# Tuning a minibinder against a bacterial HxlR-type protein

The target was a bacterial protein containing an HxlR-type helix-turn-helix domain, a fold known for binding DNA. The site spanned helices, strands and loops, and it mixed basic and aromatic side chains with polar groups and a pair of glutamates.

Target sequence: MPRRTESSKPKSGGPASRRSPCPVACALDLFGDRWTLLVIRDLFLGKTRFKDFCAAPEGIPTNLLSDRLERLSEGGLISRVPLEGGKRFGYELTKKGEALKPVLLAMMEWGLRWEEGTRADLWNRN

The starting design was a helical minibinder of 87 residues: EKERLKKLKKKKKKFKKNFKKMKKLYKELLKSGSDPSLNIKVGVLVDQLFDMLEDEDFAKFFEEDEDDNEDILDEFYEVPREFQKRQ

Here is the predicted structure of the unmutated complex.
Amino acid sequence: MPRRTESSKPKSGGPASRRSPCPVACALDLFGDRWTLLVIRDLFLGKTRFKDFCAAPEGIPTNLLSDRLERLSEGGLISRVPLEGGKRFGYELTKKGEALKPVLLAMMEWGLRWEEGTRADLWNRN
Amino acid sequence: EKERLKKLKKKKKKFKKNFKKMKKLYKELLKSGSDPSLNIKVGVLVDQLFDMLEDEDFAKFFEEDEDDNEDILDEFYEVPREFQKRQ
Repeated sequence: MPRRTESSKPKSGGPASRRSPCPVACALDLFGDRWTLLVIRDLFLGKTRFKDFCAAPEGIPTNLLSDRLERLSEGGLISRVPLEGGKRFGYELTKKGEALKPVLLAMMEWGLRWEEGTRADLWNRN
Repeated sequence: EKERLKKLKKKKKKFKKNFKKMKKLYKELLKSGSDPSLNIKVGVLVDQLFDMLEDEDFAKFFEEDEDDNEDILDEFYEVPREFQKRQ
């Protein structure tokens, strides 16, 4: 038996590789794991560097973070861009990636309502 | 003191491992001609390595340690310059 079903490991970016045309399924193919939306959350909070994403309290392992940044880049959700001075690079949301803000807000509102002990202090900063 | 040096030595080991991986992927990128997936992977590793060197204690430790650190740092800066020319 496969360790993860091939159907749960979607390949982003290609209509021909999609398991269905359902837009929810296609969106999950891009960010339907426990780490990717947290990286996107931190991008909305102004984080740009690999080390910033590693420093998040959820503690994403570096190999998974590398993989998620790759998938986000291939899916057109982020771009690797030069930072001030041009010697260092960081990540920024694309227009496609920025369109996820309402999705994150809806998820946060659901969590605040239904999951006891959650709080929105990370999202409310800047 | 002893704990600080242990952490720095572990970080140096991780740096060298990631640098070797980055060099291997960069060589594969050059052979492939411009595979976008390899290009993204090399970029992610370059960013990770630069972040590690921004730790001033680590960078100083790395330069002052008795290993062949000088050769690694020279090669590290050379590879990113070549990588950027291909962007």

All structures and effects on binding here are a prediction model's presumably reasonable guesses, and none was measured.

At the start, the binder's second helix lay across the site, from Ser37 beside target Glu74 to Asp47, Asp51 and Glu54 among the target's basic residues. Its fourth helix touched target Phe89. Each step changed the parent sequence, meaning the best design so far, and was compared with it.

## Step 1: Lys41Val/Phe50Ser/Phe83Leu

Lys41Val/Phe50Ser/Phe83Leu made the design far less likely to bind, by the model. Binder Lys41 and Phe50, in the second helix, had rested against target Glu70 and Arg88 respectively, while Phe83 in the fourth had grazed target Arg80. The variant could not be placed reliably on the target. All three side chains shrank together, so none could be blamed alone.

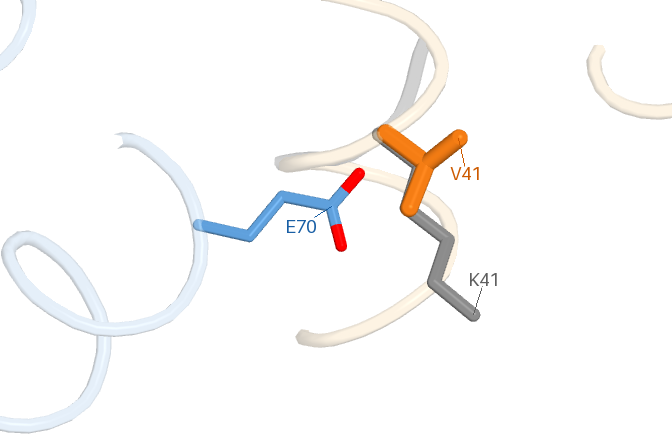
Lys41Val near target Glu70, overlaid on the parent's pose, with the old side chain gray, the new one orange and the target residue blue. Throughout, dashed lines are the polar contacts of just the one model drawn; only those that persist from model to model count as bonds in the text.

## Step 2: Asp51Gly

With Asp51Gly, the model judged binding less likely. This second-helix aspartate had formed salt bridges with target Arg49 and Arg88 and a hydrogen bond to the backbone of target Lys51. The variant's placement was uncertain, plausibly because glycine has no carboxylate for those partners and also tends to loosen helices.

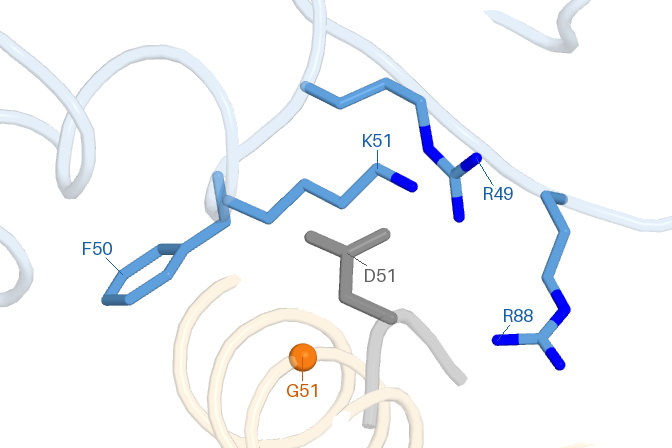
Asp51Gly with target Arg49, Phe50, Lys51 and Arg88.

## Step 3: Phe50Tyr

Phe50Tyr was more likely to bind, by the model, and became the parent sequence. Both rings lay against target Arg88, a pairing that suits arginine's flat, positively charged tip. Elsewhere, binder Gln48 gained a hydrogen bond to target Ser66, so the added hydroxyl may have helped by subtly reseating the second helix.

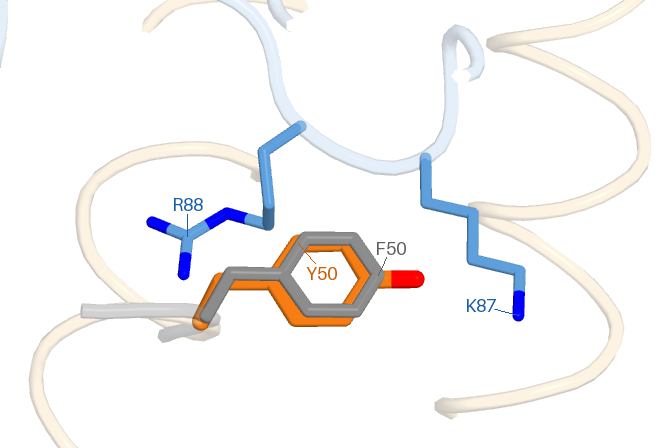
Phe50Tyr beside target Lys87 and Arg88.

## Step 4: Gly43Ile

Predicted binding became far less likely with Gly43Ile. In the parent sequence, this second-helix glycine only brushed target Arg80 and Tyr91. With isoleucine, no dependable arrangement emerged, suggesting that a bulky, branched side chain kept the helix from approaching closely.

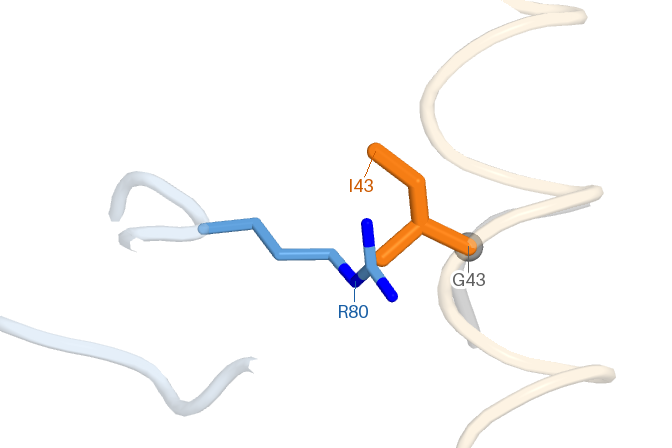
Gly43Ile near target Arg80, overlaid on the parent's pose.

## Step 5: Gln84Asn

The model rated Gln84Asn more likely to bind, and the replacement was kept. In the parent sequence, this fourth-helix glutamine hydrogen-bonded to target Arg80 and leaned on target Phe89. Asparagine did the same. Being one carbon shorter, it may have held its amide in place with less flexibility to give up.

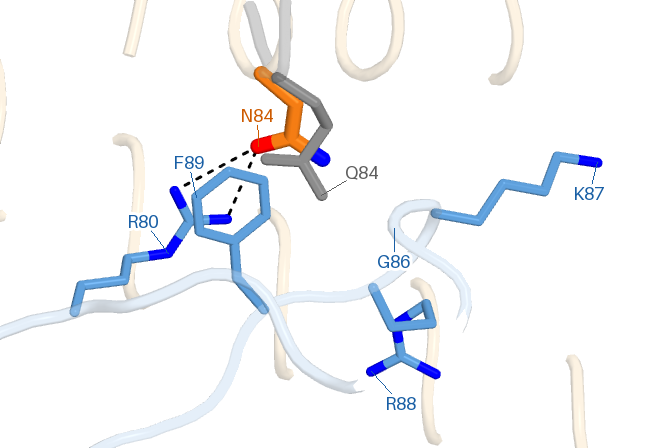
Gln84Asn with target Arg80, Lys87, Arg88 and Phe89.

## Step 6: Pro80Ala

Pro80Ala raised the modelled likelihood of binding and was carried forward. Neither residue at binder position 80 touched the target consistently, so contacts did not explain the gain. Proline lacks the backbone NH used in helical hydrogen bonds, and alanine may simply have steadied the fourth helix.

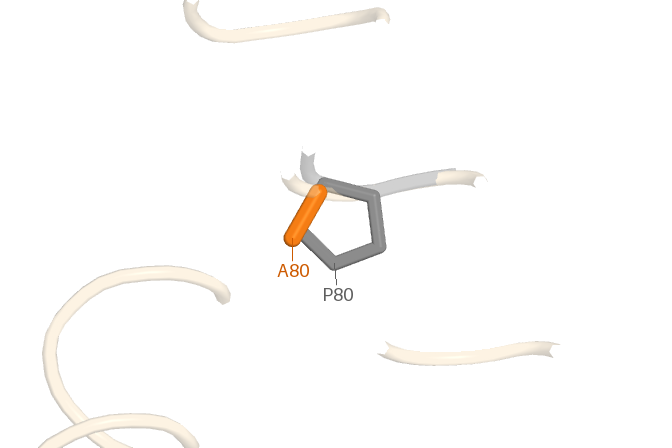
Pro80Ala, with no target residue close enough to be drawn.

## Step 7: Asn84Leu

Asn84Leu left the design far less likely to bind, according to the model. Leucine still sat against target Phe89 but could not keep the hydrogen bond to target Arg80. Since the two side chains have similar shapes, the polar amide was probably what mattered.

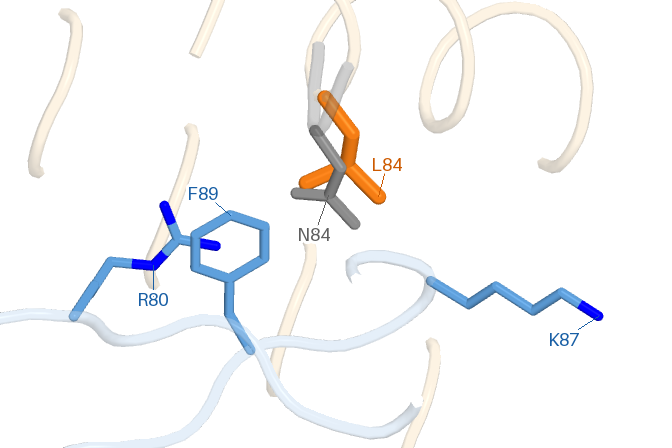
Asn84Leu with target Arg80, Lys87 and Phe89.

## Step 8: Lys14Asp/Gly43Gln/Gln48Glu

Together, Lys14Asp/Gly43Gln/Gln48Glu made binding less likely in the model. Position 14, in the binder's first helix, lost its hydrogen bond to target Thr62, and binder Gln87 came away from target Phe89. The new Gln43 settled against target Arg80, while Glu48 kept glutamine's contact with target Phe50 and hydrogen bond to target Ser66. The lost contacts may have contributed, but no replacement was isolated.

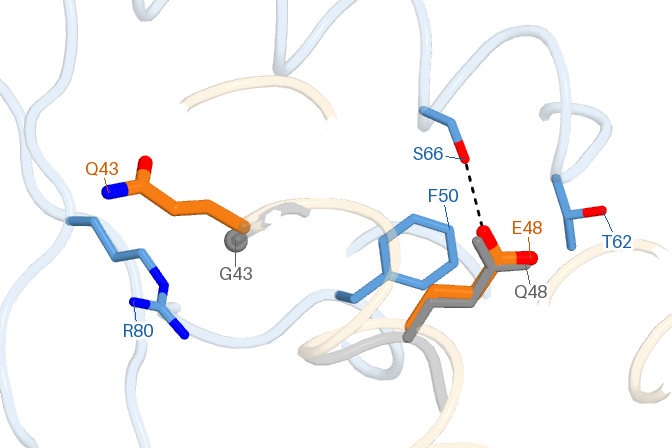
Gln48Glu and Gly43Gln with target Phe50, Thr62, Ser66 and Arg80.

## Step 9: Val44Leu/Asp47Glu/Glu54Ile

The Val44Leu/Asp47Glu/Glu54Ile variant was predicted to be far less likely to bind. Along the second helix, Val44 had nestled against target Ser66 and Glu70, Asp47 had engaged target Arg80 and Tyr91, and Glu54 had formed salt bridges with target Arg49, Lys51 and Arg88. The model found no convincing fit afterwards. Two side chains grew and a third lost its charge, and any of these could have upset the interface.

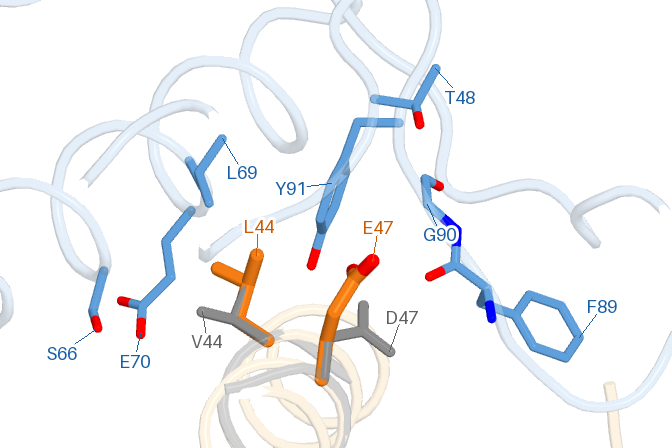
Val44Leu and Asp47Glu, overlaid on the parent's pose, with target Ser66, Leu69, Glu70, Phe89 and Tyr91.

## Step 10: Gly43Leu

By the model, Gly43Leu was far less likely to bind. Glycine's light touch on target Arg80 and Tyr91 gave way to an uncertain placement, as it had with isoleucine. Leucine is comfortable in helices, so crowding seemed a better explanation than poor helix formation.

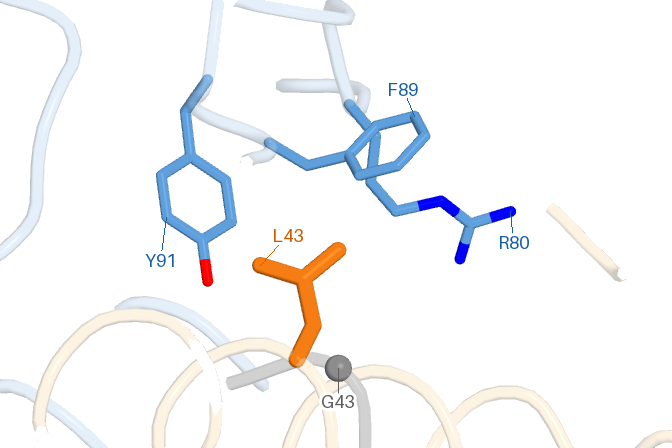
Gly43Leu with target Arg80, Phe89 and Tyr91.

## Step 11: Leu29Ile/Gly43Gln/Tyr50Ala

The computed likelihood of binding fell sharply with Leu29Ile/Gly43Gln/Tyr50Ala. First-helix position 29 had no lasting target contact either way, and Gln43 again lay against target Arg80. Ala50 gave up the contact with target Arg88, binder Asp47 no longer rested on target Tyr91, and binder Gln87 left target Phe89. Removing the ring was a plausible cause, though its effect could not be separated from the others.

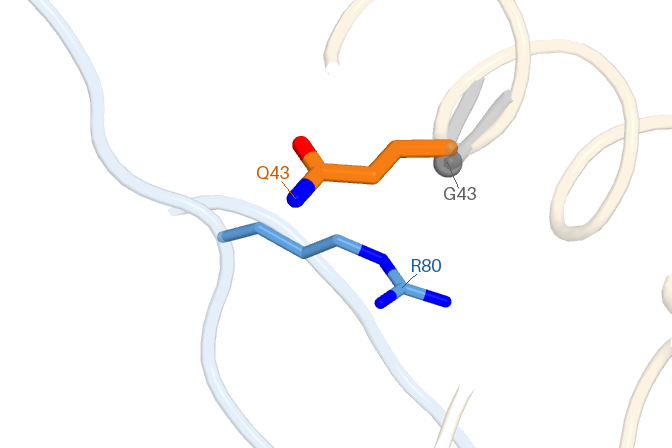
Gly43Gln beside target Arg80.

## Step 12: Tyr50Asn

Tyr50Asn came out less likely to bind in the model. Tyrosine had lain against target Arg88, whereas asparagine found no regular partner. A small polar group apparently could not stand in for the ring's reach and broad face.

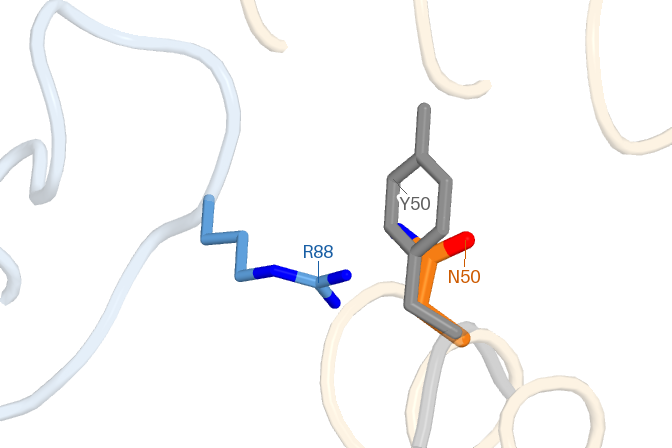
Tyr50Asn beside target Arg88.

## Step 13: Phe83Gly

After Phe83Gly, the model considered binding far less likely. Binder Phe83 had only skimmed target Arg80, too little to explain why the variant had no reliable placement. The ring may have supported the binder's own fold, and glycine could also have weakened the fourth helix.

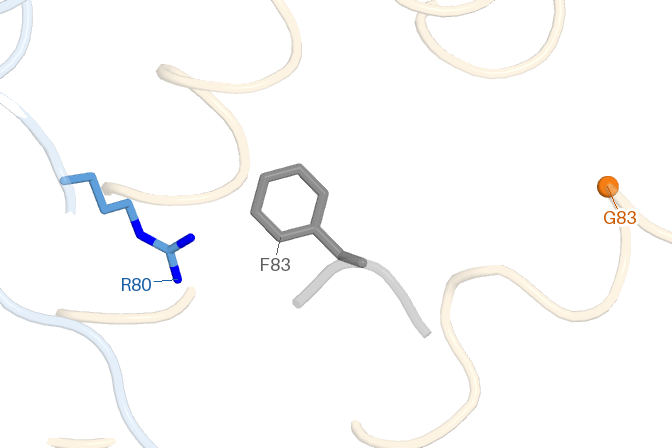
Phe83Gly near target Arg80, overlaid on the parent's pose.

## Step 14: Lys14Glu/Gln48Lys/Arg81Asp

Lys14Glu/Gln48Lys/Arg81Asp made the design more likely to bind, by the model, and all three replacements entered the parent sequence. Glu14 preserved a hydrogen bond to target Thr62. Lys48 stayed against target Phe50 but hydrogen-bonded to target Thr62 instead of Ser66, a role suited to its long hydrocarbon stem and polar tip. Fourth-helix position 81 had no persistent target contact before or after. The contacts did not reveal which replacement helped.

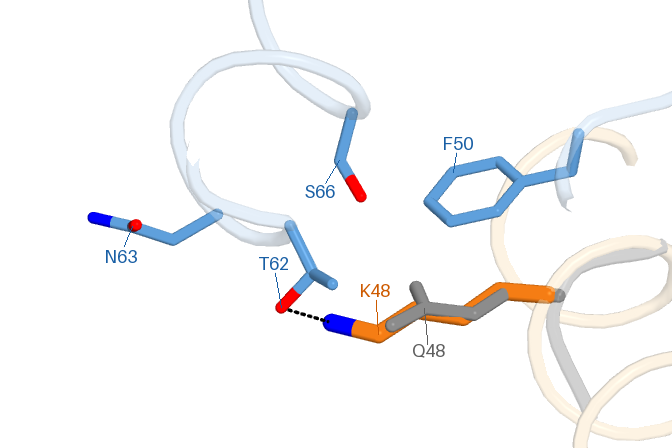
Gln48Lys with target Phe50, Thr62, Asn63 and Ser66.

## Step 15: Asp47Arg

With Asp47Arg, binding was predicted to be far less likely. Aspartate had sat against target Arg80 and Tyr91, making a salt bridge with the first and a hydrogen bond with the second. The variant could not be positioned with confidence, probably because a long, positive side chain both crowded this spot and repelled target Arg80.

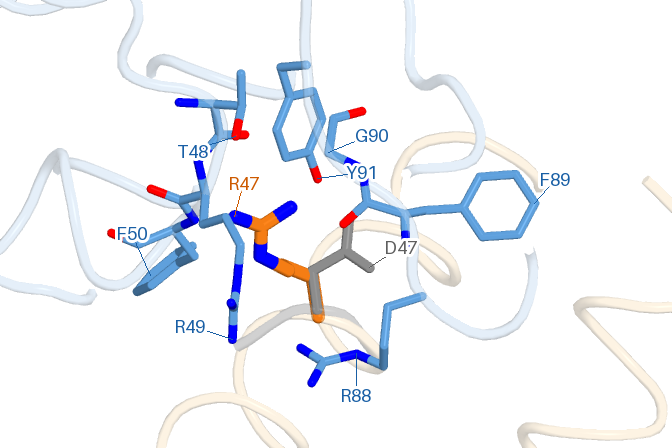
Asp47Arg, overlaid on the parent's pose, with target Arg49, Phe50, Arg88, Phe89 and Tyr91.

## Step 16: Lys48Arg/Tyr50Ile/Asn84Leu

The model found Lys48Arg/Tyr50Ile/Asn84Leu less likely to bind. Arg48 lay against target Phe50 and Thr62 and hydrogen-bonded to target Thr62, Asn63 and Ser66. However, Ile50 left target Arg88 and only grazed target Lys87, while binder Asp51 lost its salt bridge to that arginine. Leu84 still touched target Phe89 but lacked the hydrogen bond to target Arg80. The drop was milder than for Asn84Leu alone, so Arg48 may have compensated in part, though the parent sequences differed.

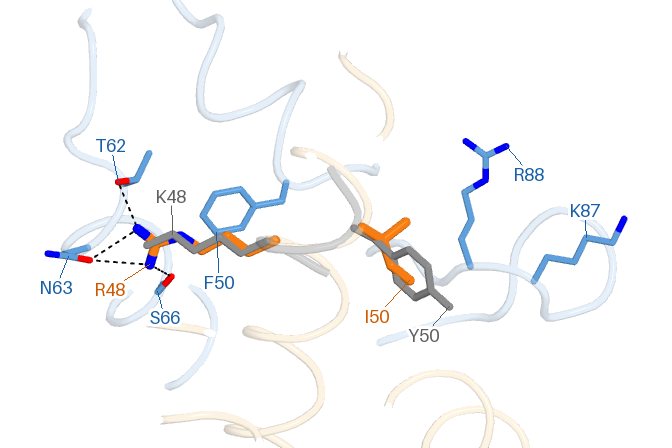
Lys48Arg and Tyr50Ile with target Phe50, Thr62, Asn63, Ser66, Lys87 and Arg88.

## The final design

The best design came from step 14 and carried Lys14Glu/Gln48Lys/Phe50Tyr/Pro80Ala/Arg81Asp/Gln84Asn. By the model, it was far more likely to bind than the starting design, and its interface was predicted with confidence.

Final sequence: EKERLKKLKKKKKEFKKNFKKMKKLYKELLKSGSDPSLNIKVGVLVDKLYDMLEDEDFAKFFEEDEDDNEDILDEFYEVADEFNKRQ

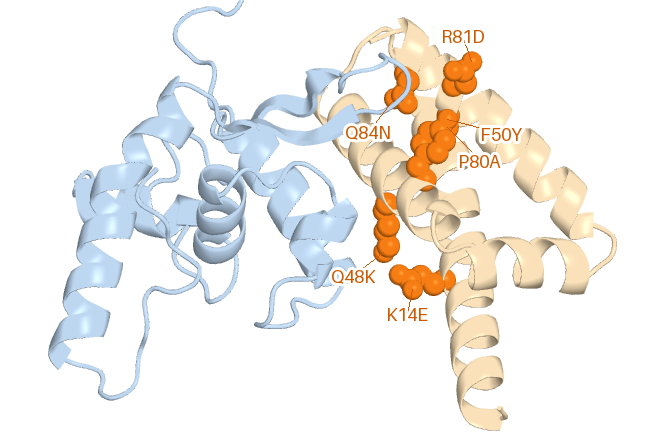
The whole final complex, with the target pale blue, the binder pale orange and side chains that differ from the start as orange spheres.

## What this target wants from a binder

The predictions favored a helix presenting acids to the target's basic patch: Asp47 for target Arg80 and Tyr91, and Asp51 and Glu54 for target Arg49, Lys51 and Arg88. Beside them, binder position 50 did best with an aromatic ring against target Arg88, tyrosine ahead of phenylalanine. Position 43 did best as glycine.

Binder Ser37, Ile40, Lys41 and Val44 covered the target helix from Ser66 to Glu74, combining hydrophobic contact with polar partners for its glutamates, though none was varied alone. Position 48 accommodated long, polar-tipped side chains against target Phe50. In the fourth helix, the model preferred a short amide at 84 for target Arg80 and Phe89, phenylalanine at 83, and alanine over proline at 80.

By these predictions, the binder changes to avoid were branched hydrophobic residues at 43, arginine at 47, loss of the ring at 50, glycine at 51 or 83, and leucine at 84.